Substitutions in a minibinder against an Anaerolineae STAS/SEC14 domain-containing protein

The starting design is a helical minibinder of 82 residues with no reliably predicted position on its target, a STAS/SEC14 domain-containing protein from Anaerolineae. All structures and outcomes described here are computed predictions, with no laboratory measurement behind them.

Target sequence, which may be one domain of the protein: MSCIIDVMTWVSAEDLMPYLIDWFIPDQVIYACYSGEFTEDELRMSLRTLIDMVDSSSSPYVHIIADTGDVTKPVPPQKVLKISREVGSHERTGWNLILRERSTLVKMGVAFGSTLIKSKIRSFDTLEDAEQFLRKIDETLSWDNVNRAVVARS

Starting design: NEEEEEEEELEKLEMHAKLFEKAVKAIEKKAEAGEKEEAEELVEFVQAILKIFEKRLEKAKGADEIKKRIERLKKRLDKIMQ

In silico complex, binder last:
């Protein structure tokens, strides 16, 4: 997380990174907010940052909340798949909870991942629904430590 | 209850079939707008997911109408690729 913040402080308004990533619940749940026009290189950087954050945590699993509702120009879904396979994932990555996704193809991928392949991925319209899901599936989460300031900047 | 589970499975299959229909329509729109290379990449992506879905359809009871709809979607995807 700190390395992303350092990069963001150096970028001019025209070069702003299309994402902010920080802990929603320290060591347990990451919040990633994506916006604007999103390039393949920025996707790679985002995924590597998520892997590094999961690696830095000692939790058995680290869940990810990804808000994509403000993305105006996404990476095409077939390239997302290619890049995700290229970068890989951490073995302790838990659930991926997608918020406010607009893409029909991405919603299709989420629905099929969750029901046909039993991938740990779900789509929600609101953060509150994602939180209720997390409470049900992981009783170890320390909700007293939640950092809602990370959501306020989205 | 075995009967309730079969009805729930068919409803899920119907939901997915509708999602495939929306996806194919979106790809056709891209191809019509002249984005042929991107449309073809998306067709390959959808075709890979459809193979998984078809295996589930073969196991499902009462899914003949859904199977017919999927065959029509496959033909539409093939047309984009020609």
């Amino acid at each position: 997380m700190s390395c992303i913040i350092d990069v963001m402080t150096w970028v001019s308004a025209e070069d702003l990174m299309p994402y902010l990533i920080d802990w929603f619940i320290p060591d347990q749940v990451i919040y990633a907010c994506y916006s604007g026009e999103f390039t393949e290189d920025e996707l790679r950087m985002s995924l590597r940052t998520l892997i590094d954050m999961v690696d830095s945590s000692s939790s058995p699993y680290v869940h990810i909340i990804a808000d994509t509702g403000d993305v105006t120009k996404p990476v095409p879904p077939q390239k997302v798949l290619k890049i995700s396979r290229e970068v890989g994932s951490h073995e302790r990555t838990g659930w991926n909870l997608i918020l406010r996704e607009r893409s029909t193809l991405v919603k299709m991928g989420v629905a099929f991942g969750s029901t046909l392949i039993k991938s740990k991925i779900r789509s929600f319209d609101t953060l509150e629904d994602a939180e209720q899901f997390l409470r049900k599936i992981d009783e170890t989460l320390s909700w007293d430590n939640v950092n809602r300031a990370v959501v306020a900047r989205s | 209850n075995e009967e309730e589970e079969e009805e729930e499975e068919l409803e899920k299959l119907e939901m997915h079939a509708k999602l495939f229909e929306k996806a194919v329509k979106a790809i056709e729109k891209k191809a019509e707008a002249g984005e042929k290379e991107e449309a073809e990449e998306l067709v390959e992506f959808v075709q890979a997911i459809l193979k998984i879905f078809e295996k589930r359809l073969e196991k499902a009871k009462g899914a003949d109408e859904i199977k017919k709809r999927i065959e029509r979607l496959k033909k539409r995807l093939d047309k984009i690729m020609q």

Each trial makes one or more substitutions in the best design so far, called the parent sequence, and is compared with it. Substitutions are always in the binder, and target residues are identified as such.

Trial 1. Binding-wise, the F53H variant is predicted to be essentially unchanged. A phenylalanine in helix 2 gives way to a smaller, more polar ring. Neither version is placed on the target with confidence, so no contacts can be assigned to either side chain. The starting design remains the parent sequence.

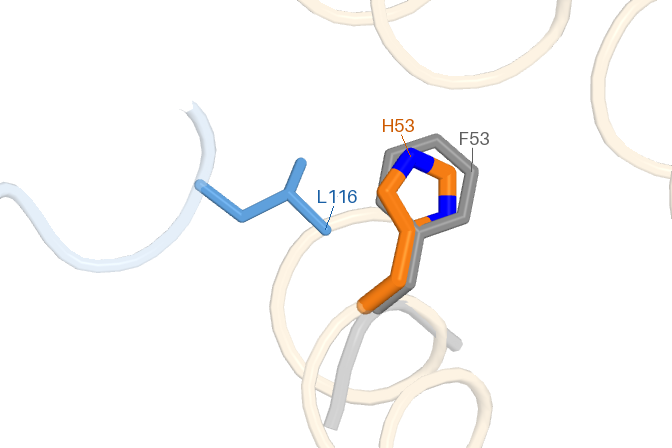
F53H near target L116, with the earlier binder overlaid on the new pose; in the close-ups, the old side chain is gray, the new one orange and target residues blue. Dashes in these pictures mark polar contacts in a single prediction; the text counts only contacts that most of the models share.

Trial 2. The F45R variant's predicted affinity for the target decreases. Arginine puts a flexible, positively charged side chain in place of an aromatic ring on helix 2. The binding mode is uncertain before and after, so it is only an inference that useful nonpolar surface is lost. F45 is retained.

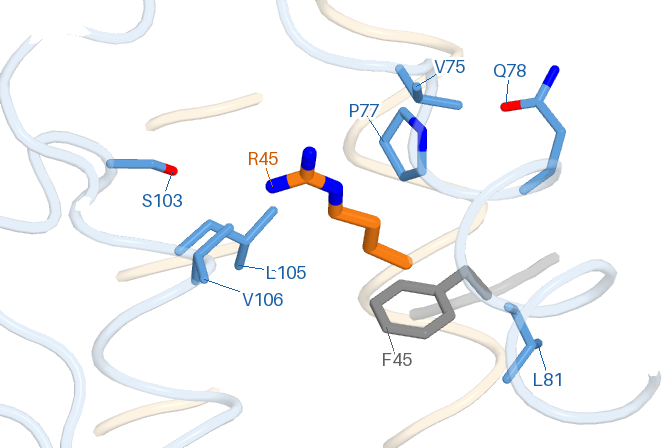
F45R with target V75, P77, Q78, L81, S103, L105 and V106.

Trial 3. F45K gives a worse binder in the prediction, again without a dependable pose. Lysine, like arginine, is long and cationic, and their shared result suggests that position 45 is better served by a hydrophobic ring than by a positive charge. The substitution is dropped.

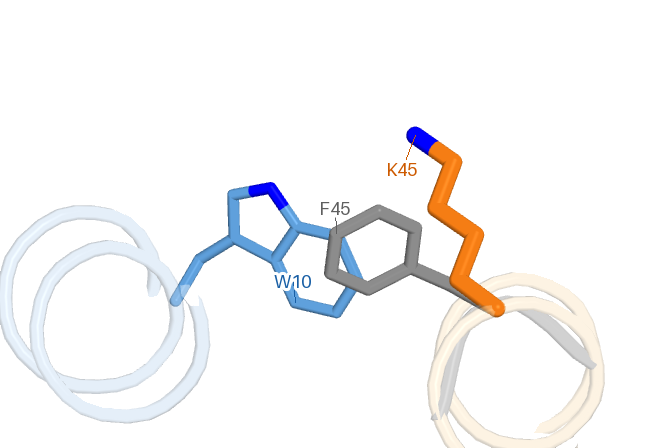
F45K with target W10, the earlier binder overlaid on the new pose.

Trial 4. The modeled complex suggests that E41M+F45V loosens binding relative to the parent sequence. Helix 2 loses a negative charge at position 41 and takes a small, branched side chain at position 45. No trustworthy contacts are available to explain the decline, and this trial cannot divide it between the two substitutions. Neither is kept.

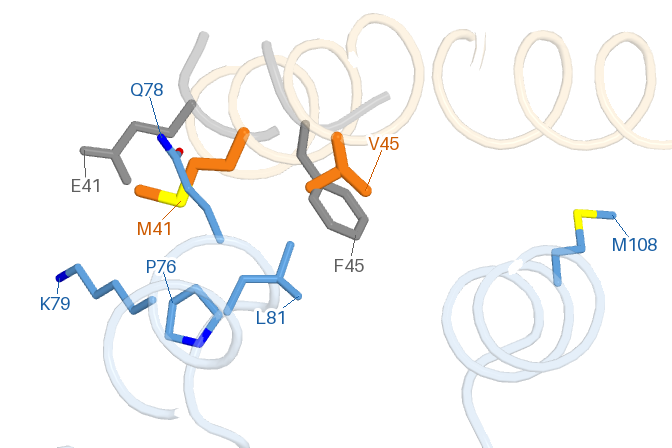
E41M+F45V with target P76, Q78, K79, L81 and M108.

Trial 5. Predicted binding is impaired in the H16K+F53H variant, whose placement is also unresolved. Because F53H alone has little effect, the lysine introduced in helix 1 is the likelier cause, either by itself or in combination with H53. Position 16 may be a poor place for a charge. The parent sequence stays as it is.

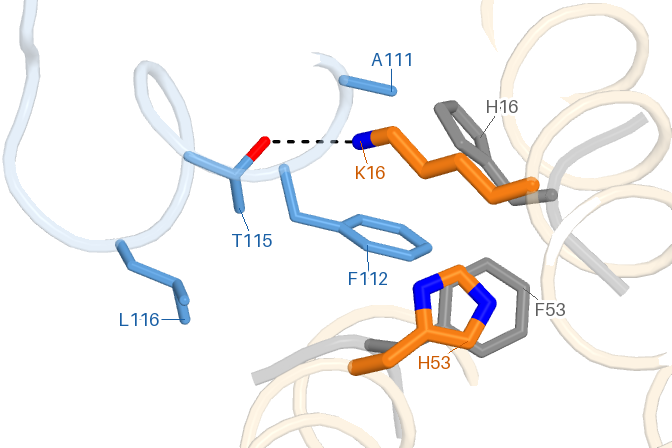
H16K+F53H with target A111, F112, T115 and L116.

Trial 6. The F20H variant's computed affinity is roughly maintained. The ring at this helix 1 position becomes more polar, and the binder still finds no definite seat on the target. A neutral result in such a design says little about what the residue would do in a well-formed interface. F20 stays.

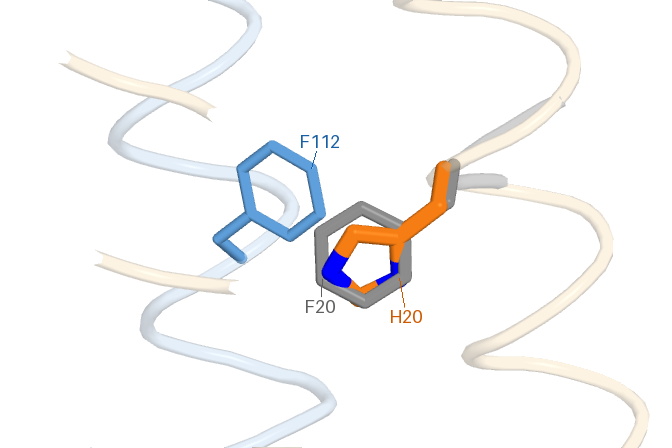
F20H with target F112, the earlier binder overlaid on the new pose.

Trial 7. E41H yields a weaker predicted binder. Histidine replaces an acidic, helix-favoring residue in helix 2 with a mostly neutral ring. Either the charge or the helical preference of glutamate could matter, but the geometry is too uncertain to tell. The substitution is not adopted.

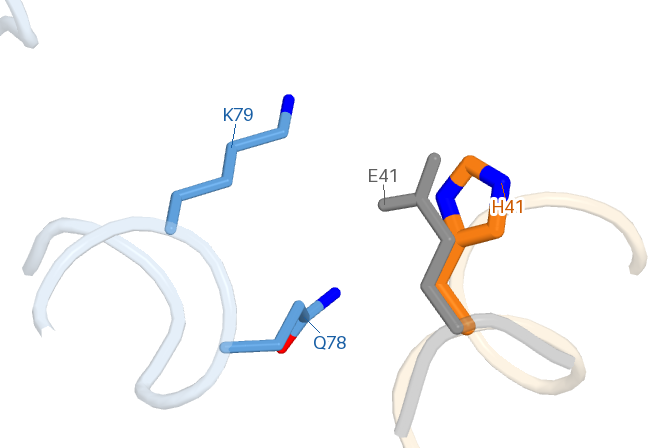
E41H with target Q78 and K79.

Trial 8. Modeling suggests that E38K+E41A weakens binding compared with the parent sequence. The pair removes acidic side chains from neighboring turns of helix 2 and adds a basic one. There are no reliable contacts to interpret and neither substitution is isolated, although every variant lacking E41 has so far fared worse. Both glutamates are retained.

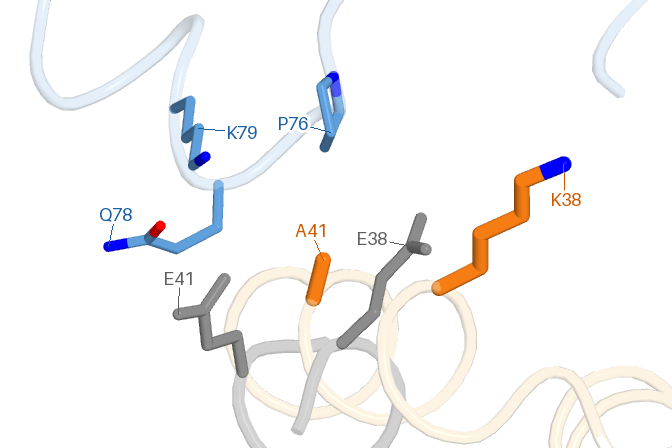
E38K+E41A with target P76, Q78 and K79.

Trial 9. In terms of predicted binding, the L19I variant is about the same as the parent sequence. Isoleucine preserves the size and hydrophobicity of this helix 1 residue while moving its branch closer to the backbone. This conservative exchange leaves the pose undetermined and is not carried forward.

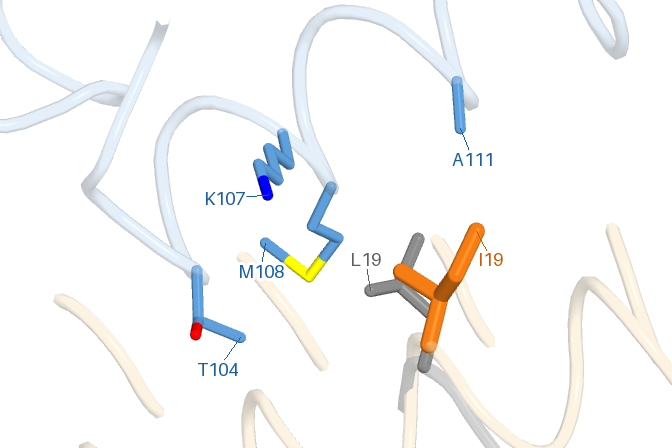
L19I with target T104, K107, M108 and A111.

Trial 10. The H16L+A23E variant's predicted affinity increases greatly, and the binder now has a defined position on the target. Both substitutions lie on one face of helix 1, about two turns apart. L16 rests against target F112 and L116, a nonpolar surface that plausibly suits leucine better than histidine. E23 hydrogen-bonds to target T104 and lies along target T104, L105 and M108. Glutamate offers both a hydrocarbon stem for packing and a polar tip, with a reach that alanine lacks. This trial alone does not separate the two contributions. H16L+A23E becomes the parent sequence.

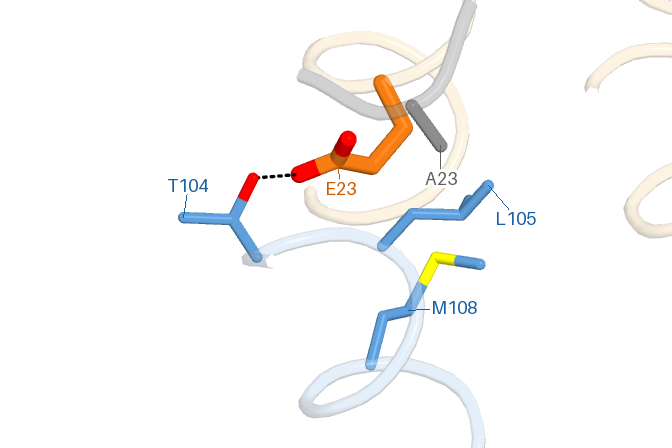
A23E with target T104, L105 and M108.

Trial 11. I49E makes a far worse binder in the prediction. I49, in helix 2, only grazes target M108, G109 and F112; the glutamate meets target F112, and the pose shifts. Binder K12, L13 and L16 lose their respective contacts with target T115, L116 and F112. Instead, binder L19 and E23 reach target F112, and binder I27 reaches target M108. A likely reading is that a carboxylate is costly to bury against this nonpolar patch, even where the original contact is light. I49 is kept.

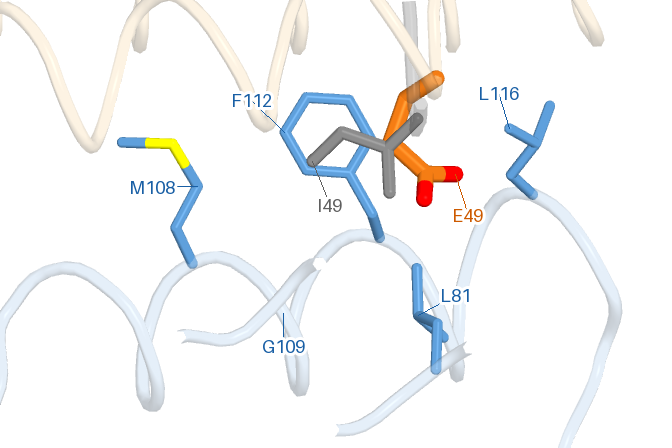
I49E with target L81, M108, G109, F112 and L116.

Trial 12. The modeled complex suggests that R72K tightens binding relative to the parent sequence. Position 72 lies in helix 3, and neither arginine nor lysine makes a consistent contact with the target. The positive charge is conserved, and the contacts do not explain the gain. R72K joins H16L+A23E in the parent sequence.

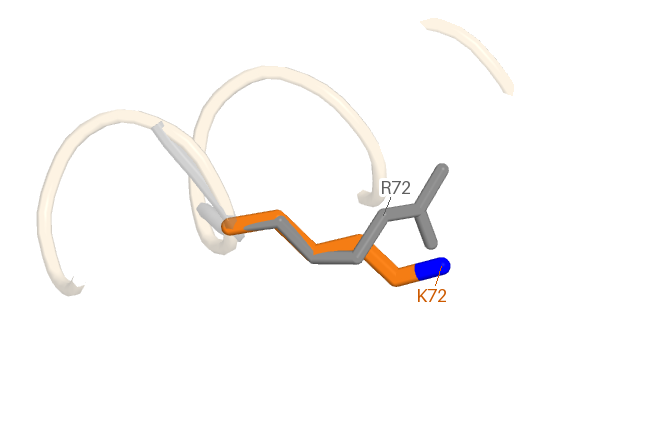
R72K, with no target residue near enough to be drawn.

Trial 13. Predicted binding is severely impaired in the E23A variant. In the parent sequence, E23 hydrogen-bonds to target T104 and to the backbone of target L105, while fitting against both residues and target M108. Alanine retains only the packing with target L105. Elsewhere, binder F20, E41 and E44 part from target F112, P76 and Q78, respectively. This reversion isolates position 23 and shows that L16 and K72 do not make up for the missing glutamate, which appears to anchor the wider interface. E23 is retained.

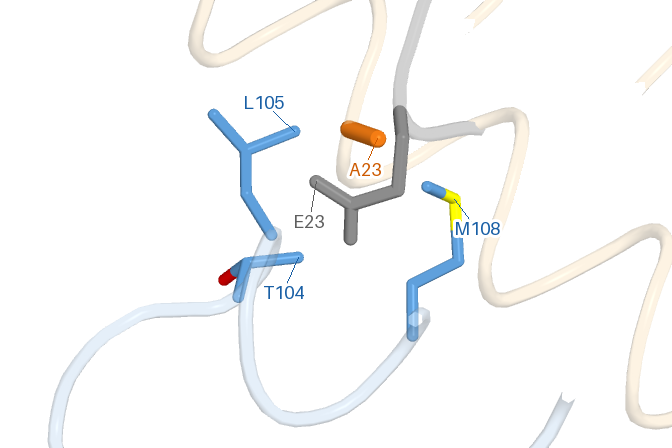
E23A with target T104, L105 and M108.

Trial 14. The R56E variant's computed affinity falls sharply. R56, in helix 2, lies against target L116 and hydrogen-bonds to its backbone; with glutamate, the binder can no longer be placed reliably. Arginine can donate a hydrogen bond to a backbone carbonyl, whereas the shorter, negatively charged glutamate cannot, which may account for the loss. The substitution is rejected.

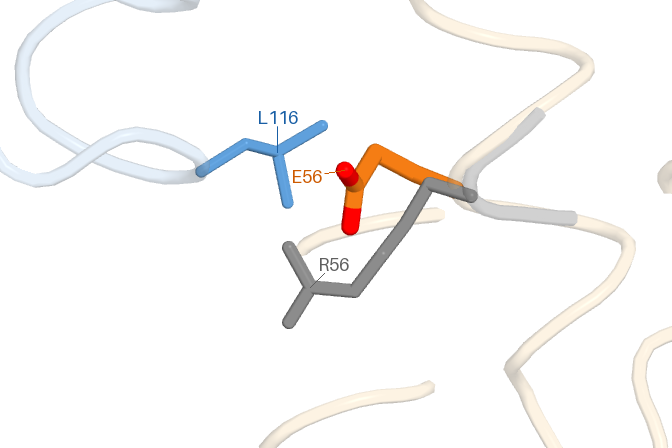
R56E with target L116.

Trial 15. E41M produces a much poorer predicted binder. E41 contacts P76 in a target loop, and the methionine variant has no well-defined pose. Methionine might seem a reasonable partner for proline, so that contact alone does not explain the result. Since methionine also favors helices, this and the earlier trials at position 41 point tentatively to a role for the negative charge. E41 stays.

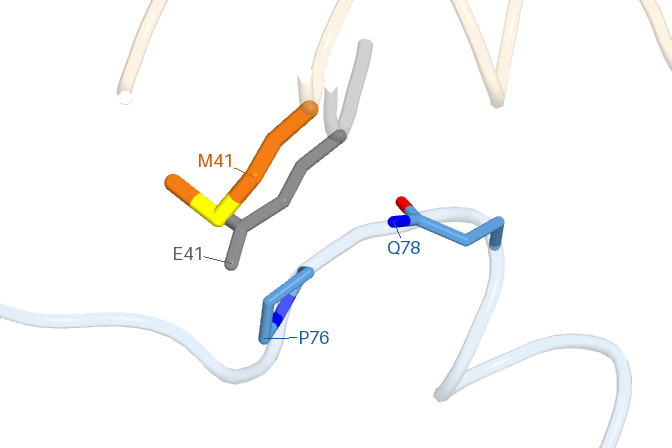
E41M with target P76 and Q78.

Trial 16. Modeling indicates that L42V greatly loosens binding compared with the parent sequence. L42, in helix 2, touches target P77 and L105, whereas valine reaches only the latter. Helix 1 is affected too: L19 loses target M108, and E23 loses its packing against target T104 and its hydrogen bond to the target L105 backbone. Valine is shorter and branches at the β carbon, which is less favorable in a helix, and either property might disturb how the helices sit. The substitution is discarded.

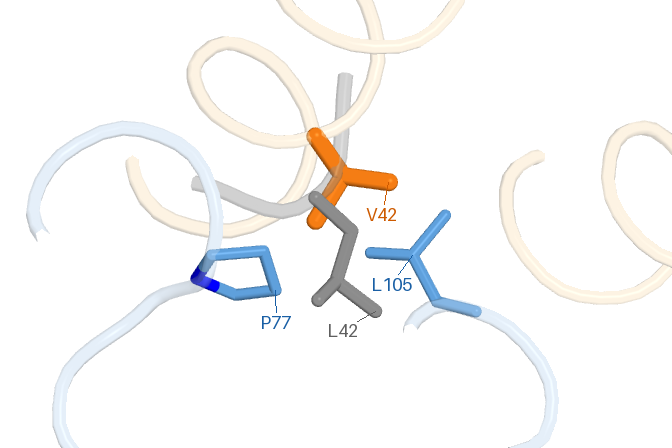
L42V with target P77 and L105.

Trial 17. Binding-wise, the L16W variant is predicted to be strongly impaired. L16 fits against target F112 and L116, while tryptophan lies over target M108, A111 and F112. Binder F45 gains a contact with target V106, but binder K12 leaves target T115, and binder E23 loses its hydrogen bonds to target T104 and L105. The bulky indole seems to displace the binder enough to break this polar anchor. L16 is kept.

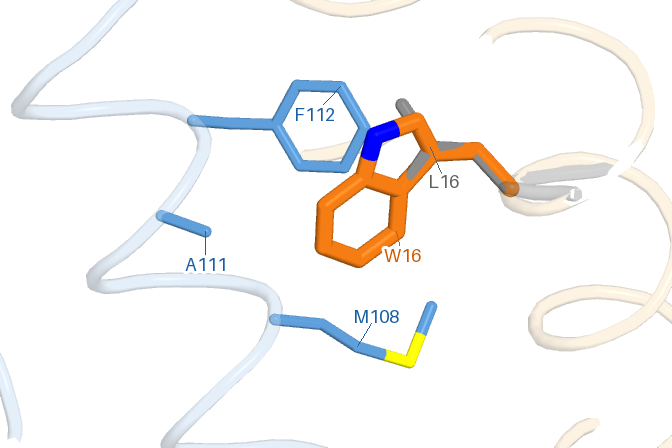
L16W with target M108, A111 and F112, the earlier binder overlaid on the new pose.

Trial 18. The L42E variant's predicted affinity for the target increases. Glutamate keeps leucine's contact with target L105 and gives up the one with target P77. Further along helix 2, F45 gains target G109 and I49 gains target M108. Valine loses the same proline contact with the opposite outcome, so that contact cannot by itself decide the result. The longer glutamate, with no β branch, may let the helix settle more closely while its charge stays in solvent. L42E is carried forward.

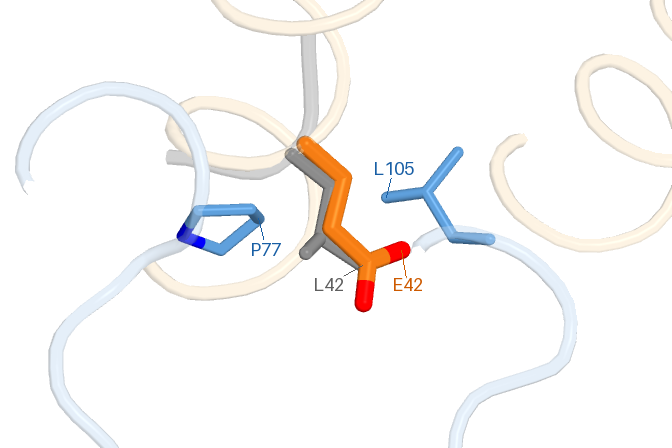
L42E with target P77 and L105.

The best design overall is H16L+A23E+L42E+R72K. It is predicted to bind far better than the starting design, with a confidently modeled interface.

Final sequence: NEEEEEEEELEKLEMLAKLFEKEVKAIEKKAEAGEKEEAEEEVEFVQAILKIFEKRLEKAKGADEIKKRIEKLKKRLDKIMQ

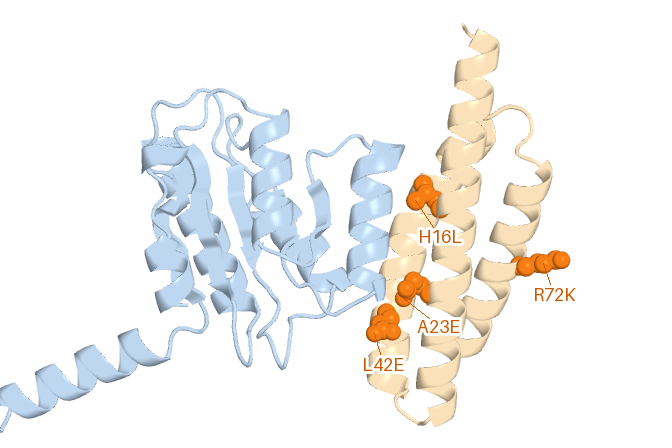
The whole final complex, with the target in pale blue, the binder in pale orange and the side chains of H16L+A23E+L42E+R72K as orange spheres.

The predictions favor a binder that lays the nonpolar faces of helices 1 and 2 over the helical target surface formed by L105, M108, F112 and L116. Binder L13, L16, L19 and F20 supply one side, and F45, I49, I52 and F53 the other, with F45 also reaching target P77, Q78 and L81. Among the residues tried, the preferred choices are a medium-sized aliphatic side chain at position 16, an aromatic ring at 45 and an uncharged, hydrophobic side chain at 49. Positions 19, 20, 45 and 53 are varied only before a pose emerges, so their requirements are less certain.

Polar residues frame this core. At one end, the predictions favor glutamate at position 23, hydrogen-bonded to target T104 and the target L105 backbone, together with glutamates at 41 and 42 beside target P76 and L105. At the other, they favor arginine at 56, bonded to the target L116 backbone. Binder E44 and K12 add untested edge contacts with target Q78 and T115, although K12 sits near the like charge of target K118. Lysine is preferred to arginine at 72 for no evident structural reason. The changes to avoid, as modeled, are charge at 45 or 49, tryptophan or probably lysine at 16, valine at 42, charge reversal at 56, and loss of the glutamate at 23 or 41.